# Nanobody mutations at the interface with a YugN-like family protein

The target was a YugN-like family protein, or possibly one domain of it.

Target sequence: MIFENTGLVGLQSDLLYLDESAEKAGFIRWQWEYYRATYDCKIEDSAGGGDYFLRVNTRAVEGKLEKPDAVLAIEAVYLGKATFPHGLEYESSVPQTVLNTAGERILELKRLLEA

Starting nanobody, numbered sequentially along the chain: QVQLVESGGGVVQPGRSLRLSCAASGSSSRFNIMGWYRQAPGKQRELVASIASDDGGANYADSVKGRFTISRDNSKNTMYLQMNSLKPEDTAVYYCYAIYLDPRNRPTVYLYNYWGQGTQVTVSS

The two are predicted to dock like this:
Amino acid sequence: MIFENTGLVGLQSDLLYLDESAEKAGFIRWQWEYYRATYDCKIEDSAGGGDYFLRVNTRAVEGKLEKPDAVLAIEAVYLGKATFPHGLEYESSVPQTVLNTAGERILELKRLLEA
Amino acid sequence: QVQLVESGGGVVQPGRSLRLSCAASGSSSRFNIMGWYRQAPGKQRELVASIASDDGGANYADSVKGRFTISRDNSKNTMYLQMNSLKPEDTAVYYCYAIYLDPRNRPTVYLYNYWGQGTQVTVSS
Repeated sequence: MIFENTGLVGLQSDLLYLDESAEKAGFIRWQWEYYRATYDCKIEDSAGGGDYFLRVNTRAVEGKLEKPDAVLAIEAVYLGKATFPHGLEYESSVPQTVLNTAGERILELKRLLEA
Repeated sequence: QVQLVESGGGVVQPGRSLRLSCAASGSSSRFNIMGWYRQAPGKQRELVASIASDDGGANYADSVKGRFTISRDNSKNTMYLQMNSLKPEDTAVYYCYAIYLDPRNRPTVYLYNYWGQGTQVTVSS
């Protein structure tokens, strides 16, 4: 599931502020390299027993991710169902509670980054 | 056009209560989430409370847990915030917000968010 019109895509932040803002909104920097990072928010479906990840993709537009002053831009926001052992799949329907939580996390992250 | 209109703000003494209302008009669309943010002078807007349309699940900021209660009347498309045991630090403009998640182009979902104009709550002796 791909989120559009979030207001997140194109927002820029230095790595330190992005990490702090993401953590406050429930995200953890999951995978990263010199020029890219993904931020994941785990969302548990208590009714259905599945786990979902709201993922924010970022790319360095200034510097490298080794340094806290690297500048990252958000490129995409999407949601996938966790698969054993460590994958995501996008074919399953998303429960309404998971979708609602994702929308809330997106709004909170946007608020923090626009501050 | 969706419009959110807050009411119920005012000036009250510490320890008193207020009840805020947020009426949605201009659309028959269901909102996925409704809630309240507040902004004190010189501070960022912060989440106060939210409620989901599907199960009525509510979330609260730690600073208001046990004092504030959010509720929703879907028949009137209206949301309420009951604010008990008000403190001076609750002084802020309170904004109603709503989120609509539109699945128009699968696997894509469009996120729309709406804001009210705000209602002032002042807690002072």

All structures and binding outcomes described here were computational predictions, and none was measured.

## CDR2 and the extended segment of CDR3

The mutation D54A, in CDR2, was predicted to be damaging. In the starting nanobody, Asp54 rested against Gln96 of the target helix and formed a hydrogen bond with target Asn100. Alanine still reached Gln96, but its methyl group could not accept a hydrogen bond, which probably accounted for the decline. The starting design remained the parent sequence.

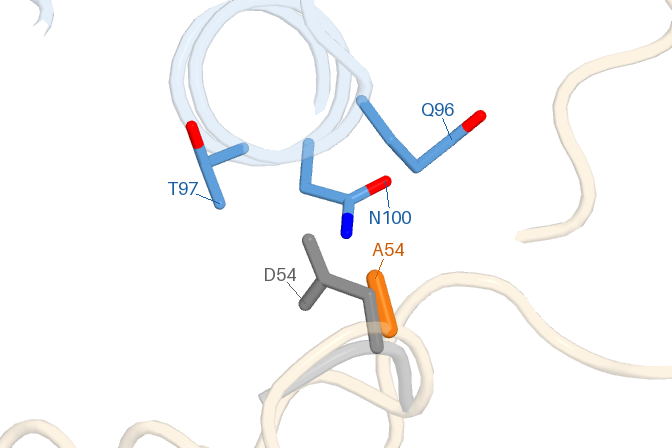
D54A near target Gln96, Thr97 and Asn100, with the old side chain in gray, the new one in orange and target residues in blue. Here and below, any dashes link polar atoms that lie close in one sampled model; only those that persist from model to model count as bonds in the text.

The CDR3 mutant L111Y underperformed the parent sequence in silico. Leu111 had made backbone hydrogen bonds to target Glu4 and Asn5 while its side chain lay against target Gly103 and Ile106. The mutant docked differently, with Tyr111 touching target Trp32 and Thr38 and its backbone bonding to target Tyr90. The original nonpolar site may have been unable to accommodate a hydroxyl group, although the changed pose made any local explanation uncertain.

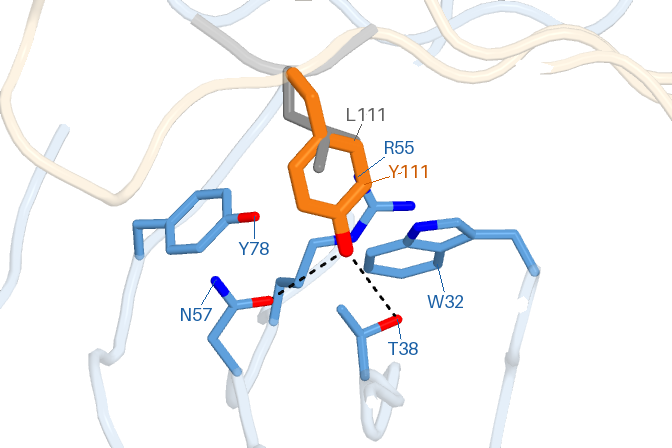
L111Y with target Trp32, Thr38, Arg55, Asn57 and Tyr78, the old binder superimposed on the new pose.

V109F, also in CDR3, was predicted to be severely damaging. Val109 had paired its backbone with target Ile2 and Glu4, as neighboring strands do in a β-sheet, and its side chain had fitted against target Met1 and Phe3. With phenylalanine, no reliable binding arrangement emerged. Valine is compact and favors strands, so the much larger ring may have obstructed this pairing.

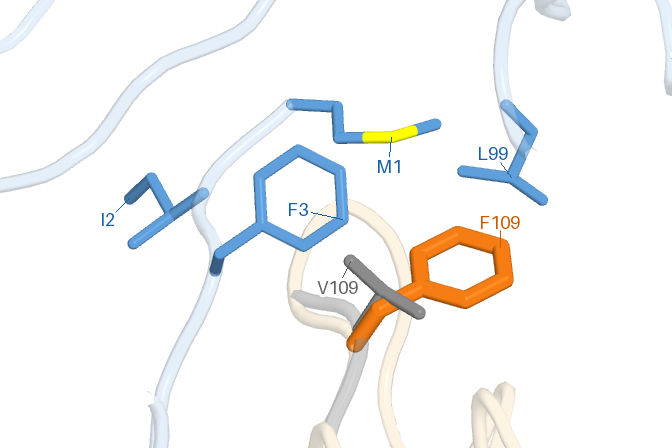
V109F with target Met1, Ile2, Phe3 and Leu99.

## The base of CDR3 and the edge of CDR2

At the beginning of CDR3, Y97F was predicted to be tolerated, with no clear change. Tyr97 had leaned on Leu107 of the target helix, whereas Phe97 made no consistent contact with the target. The pose shifted, and the backbone hydrogen bond from framework Arg45 to target Arg111 disappeared. The hydroxyl therefore seemed dispensable in this background, but the mutation offered no gain and was not retained.

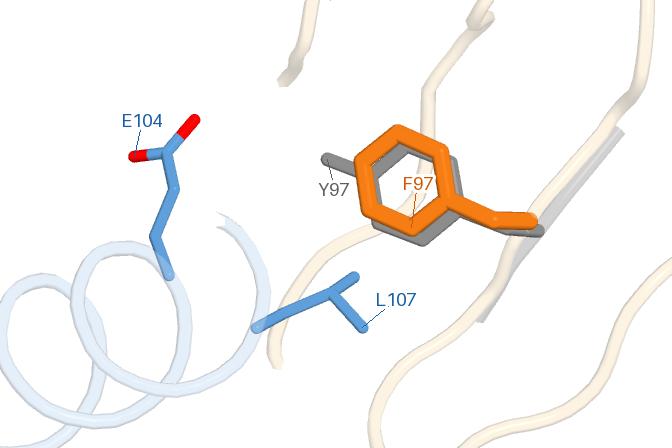
Y97F with target Glu104 and Leu107.

The CDR2 mutant D54V underperformed in silico. Like alanine, valine preserved the contact with target Gln96 and forfeited the hydrogen bond to target Asn100. Since extra nonpolar bulk did not compensate, the two mutants together suggested that the value of Asp54 lay in its polar group.

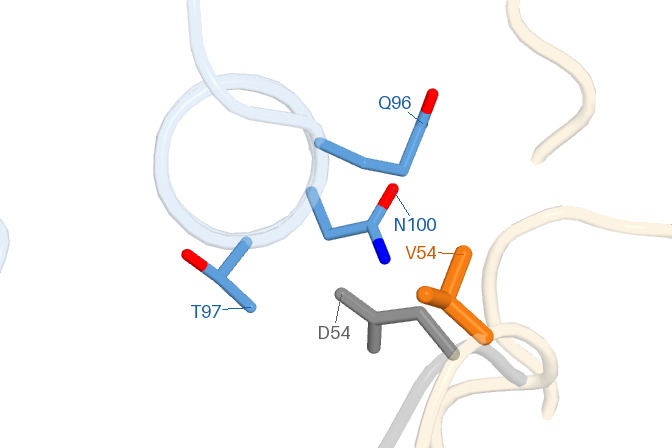
D54V with target Gln96, Thr97 and Asn100.

N113E, near the end of CDR3, was predicted to be advantageous. Asn113 had touched only target Leu107. The longer, negatively charged glutamate kept that contact and also reached target Lys110, forming a salt bridge that plausibly explained the gain. In the framework, Trp115 came to rest against target Arg111, while Arg45 lost its backbone bond to that arginine and sat close to its like charge. This mutant became the parent sequence.

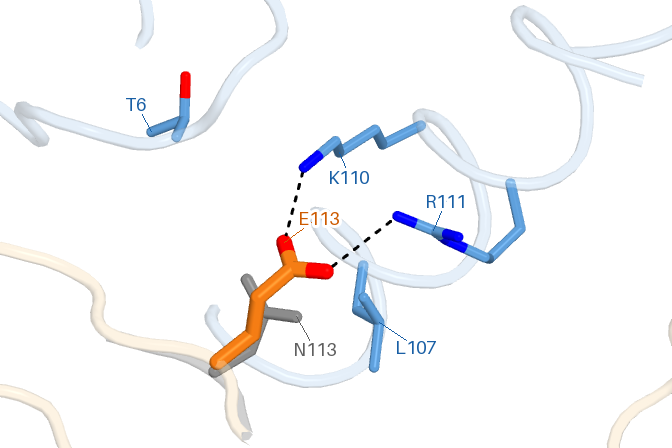
N113E with target Thr6, Leu107, Lys110 and Arg111.

The CDR3 mutant Y110K outperformed its parent in silico. Tyr110 had lain against target Glu4, and the lysine touched both Glu4 and Asn5. A flexible, positively charged side chain may have suited this acidic, polar edge better than a ring did, although no salt bridge was seen. Y110K was carried forward alongside N113E.

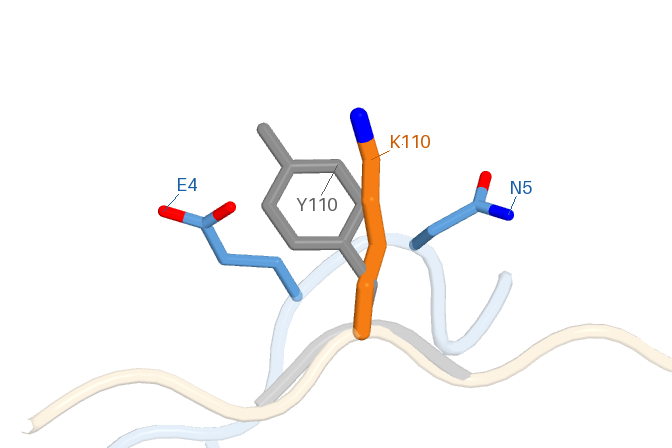
Y110K with target Glu4 and Asn5.

In CDR2, S53Q was predicted to be tolerated without improving the design. Ser53 had only grazed target Asn100, and the longer glutamine found no lasting partner. Elsewhere, binder Arg45 exchanged its like-charge approach to target Arg111 for the earlier backbone bond, and Trp115 lost contact with that arginine. Binder Asp54 also lost a hydrogen bond that it had by then formed with the backbone of target Thr97. These changes may have offset one another, and the parent sequence was kept.

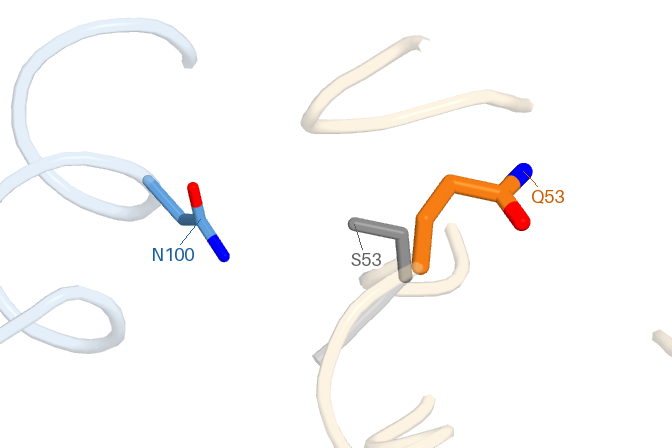
S53Q with target Asn100.

The CDR3 mutant Y97N underperformed by a wide margin in silico. In this parent, Tyr97 both covered target Leu107 and formed a hydrogen bond with target Glu104. Asparagine did neither and merely brushed target Arg111. The surrounding interface also rearranged: framework Tyr37 lost its bond to target Glu108, and binder Ile33 moved from target Asn100 to Gly103. New bonds from binder Ser53 to target Asn100 and from binder Arg106 to the backbone of target Glu91 did not compensate. A short polar group apparently could not replace the ring beside a hydrophobic part of the helix.

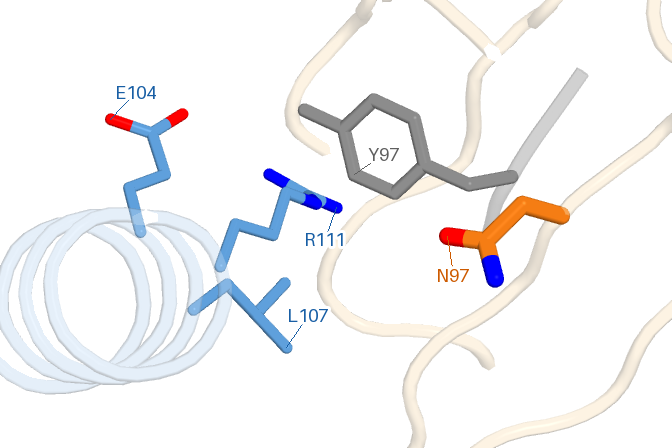
Y97N with target Glu104, Leu107 and Arg111.

## CDR3 between the target strand and helix

P107N, within CDR3, was predicted to be advantageous. Proline and asparagine made the same backbone-to-backbone hydrogen bond with target Ile2, so the contacts did not explain the gain. Removing the proline ring may have let the loop enter its strand pairing with less strain. The mutation joined N113E and Y110K in the parent sequence.

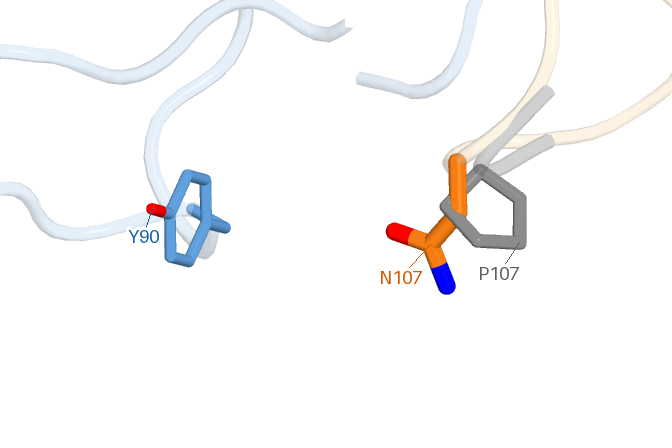
P107N with target Tyr90.

Y97G, at the base of CDR3, was predicted to be damaging. Glycine gave up the tyrosine's contacts with target Glu104 and Leu107, and framework Tyr37 again lost its bond to target Glu108, although Arg45 regained its backbone bond to target Arg111. Because phenylalanine had been tolerated even without a consistent target contact, the ring may have served partly to support neighboring binder residues. The contacts did not show why glycine cost less than asparagine had.

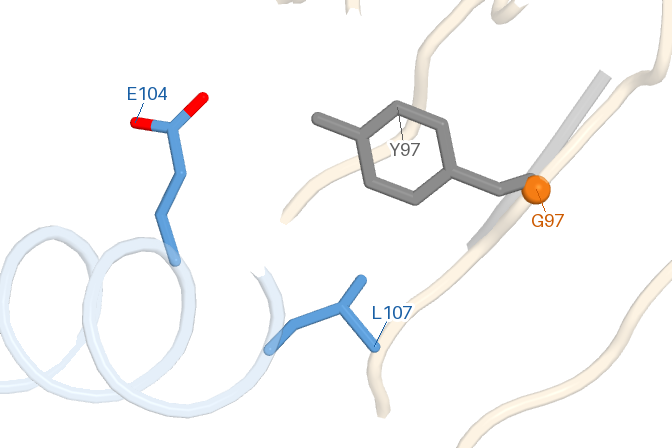
Y97G with target Glu104 and Leu107.

The CDR3 mutant I99L performed about as well as its parent in silico. Ile99 had rested on target Leu107, and leucine retained this contact while extending to target Gly103. Binder Glu113, meanwhile, lost touch with Leu107. The site seemed to accept either branched aliphatic side chain, and isoleucine stayed in the parent sequence.

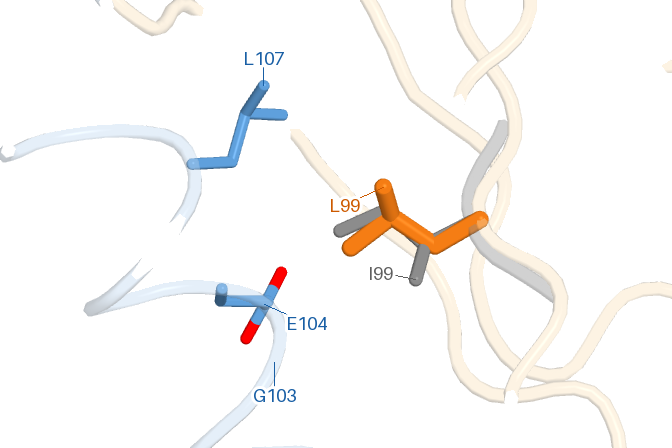
I99L with target Gly103, Glu104 and Leu107.

With L111F in CDR3, the nanobody outperformed the parent sequence in silico. Phenylalanine preserved the leucine's backbone bonds to target Glu4 and Asn5 and its contacts with target Gly103 and Ile106, and it also reached target Thr6 and Leu107. In the framework, Tyr37 gained contact with target Leu107, and Gln44 formed a hydrogen bond with target Tyr17. The ring probably filled the space between strand and helix more completely. The contrast with L111Y pointed to the hydroxyl, more than ring size, as the earlier obstacle, though the two mutants had different parents. L111F was carried forward.

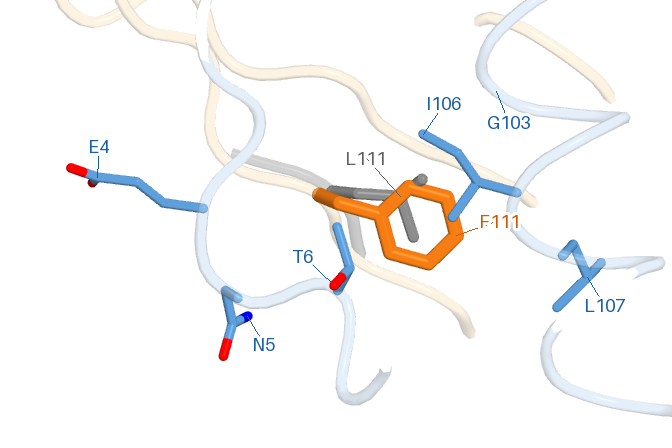
L111F with target Glu4, Asn5, Thr6, Gly103, Ile106 and Leu107.

At the adjacent CDR3 position, Y112P was predicted to be highly damaging. Tyr112 had made only marginal contact with target Asn5, yet the mutant could not be placed on the target with any certainty. So slight a contact was unlikely to explain the result. Proline restricts the backbone and lacks an amide hydrogen, and it may have distorted the segment that positioned binder Phe111 and Glu113.

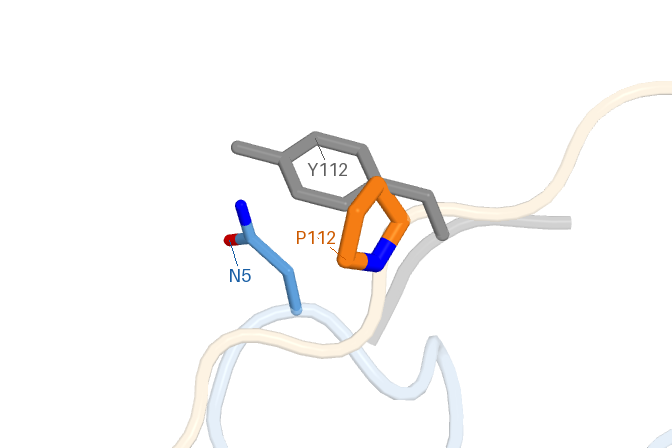
Y112P with target Asn5.

The CDR3 mutant I99H fell far short of the parent sequence in silico. Histidine touched target Gly103 but lost the isoleucine's contact with Leu107. Binder Leu101 gained a contact with target Phe3, while Asp54 lost its bond to the backbone of target Thr97. Given that leucine had been tolerated, the flat, polar imidazole was probably a poor match for a site that favored aliphatic contact with Leu107.

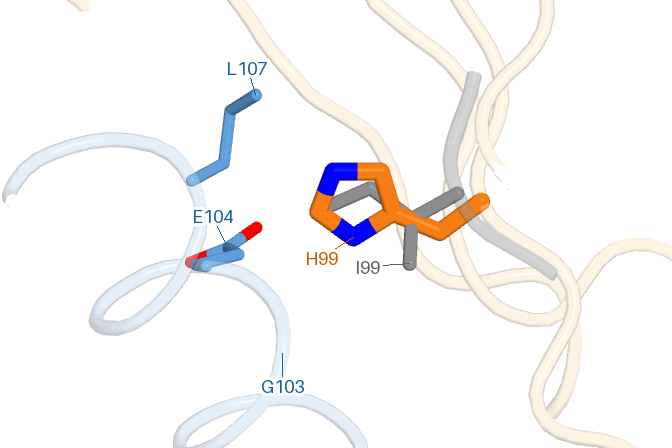
I99H with target Gly103, Glu104 and Leu107.

## The helix around target Leu99 and Asn100

S53D, in CDR2, was predicted to be tolerated, with no appreciable effect. The serine's faint contact with target Asn100 disappeared, and aspartate established no stable replacement. As with glutamine, the result suggested a peripheral position that contributed little. The parent sequence was unchanged.

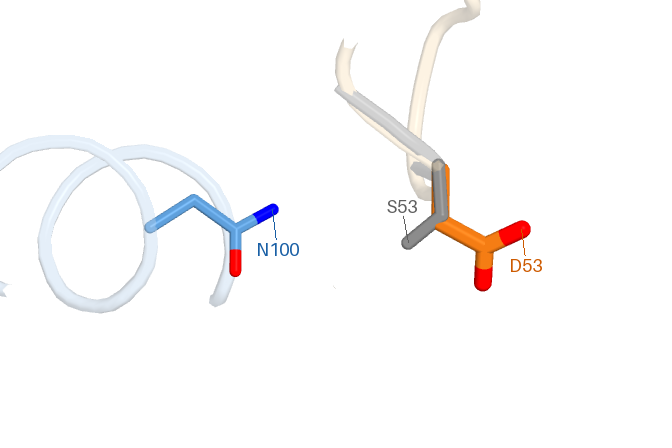
S53D with target Asn100.

The CDR3 mutation L101Y was predicted to be strongly damaging. Leu101 had fitted against target Leu99 and Gly103. Tyrosine touched target Phe3 and Leu99 and formed hydrogen bonds with the backbone of Leu99 and Gly103, while binder Ile99 also reached Gly103. However, hydrogen bonds were lost between binder Asn32 and target Asn100, binder Gln44 and target Tyr17, and binder Asp54 and the backbone of target Thr97. The larger side chain may have displaced the nanobody enough to outweigh its local gains, and leucine was kept.

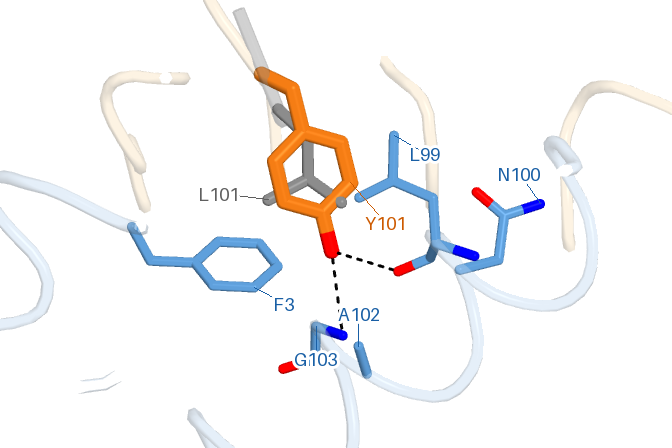
L101Y with target Phe3, Leu99, Asn100, Ala102 and Gly103.

## The resulting complex

The best design combined P107N, Y110K, L111F and N113E, all in CDR3. It far outperformed the starting nanobody in silico, and its interface was predicted with confidence.

Final sequence: QVQLVESGGGVVQPGRSLRLSCAASGSSSRFNIMGWYRQAPGKQRELVASIASDDGGANYADSVKGRFTISRDNSKNTMYLQMNSLKPEDTAVYYCYAIYLDPRNRNTVKFYEYWGQGTQVTVSS

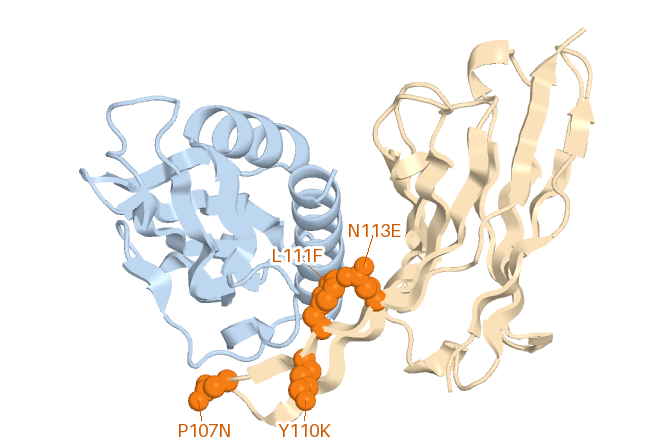
The whole final complex, with the target in pale blue, the binder in pale orange and side chains that differ from the start as orange spheres.

## What the target wants from a binder

The predictions favored a CDR3 that paired with the target's N-terminal strand through the backbones of binder positions 107, 109 and 111 while presenting nonpolar side chains to the adjacent helix. Valine suited position 109, against target Met1 and Phe3, and phenylalanine suited position 111, against target Gly103, Ile106 and Leu107. Target Leu107 was the center of the hydrophobic contact, also meeting binder Tyr37, Tyr97, Ile99 and Trp115. An aromatic ring was preferred at binder position 97, isoleucine or leucine at 99, and leucine at 101.

Around this core, the predictions favored hydrogen bonding from binder Asp54 to target Asn100 and an acidic residue at position 113, where glutamate formed salt bridges with target Lys110 and Arg111 in the final model. Lysine at binder position 110 and asparagine at 107 also helped for less certain reasons, and the lysine had no consistent target contact in the final complex. Position 53 accepted different polar residues without benefit.

The changes to avoid, according to the predictions, were phenylalanine at binder position 109, tyrosine at 101 or 111, histidine at 99, asparagine or glycine at 97, nonpolar replacements at 54 and proline at 112. Added contacts were most promising when they left the strand pairing and the surrounding hydrogen bonds largely intact.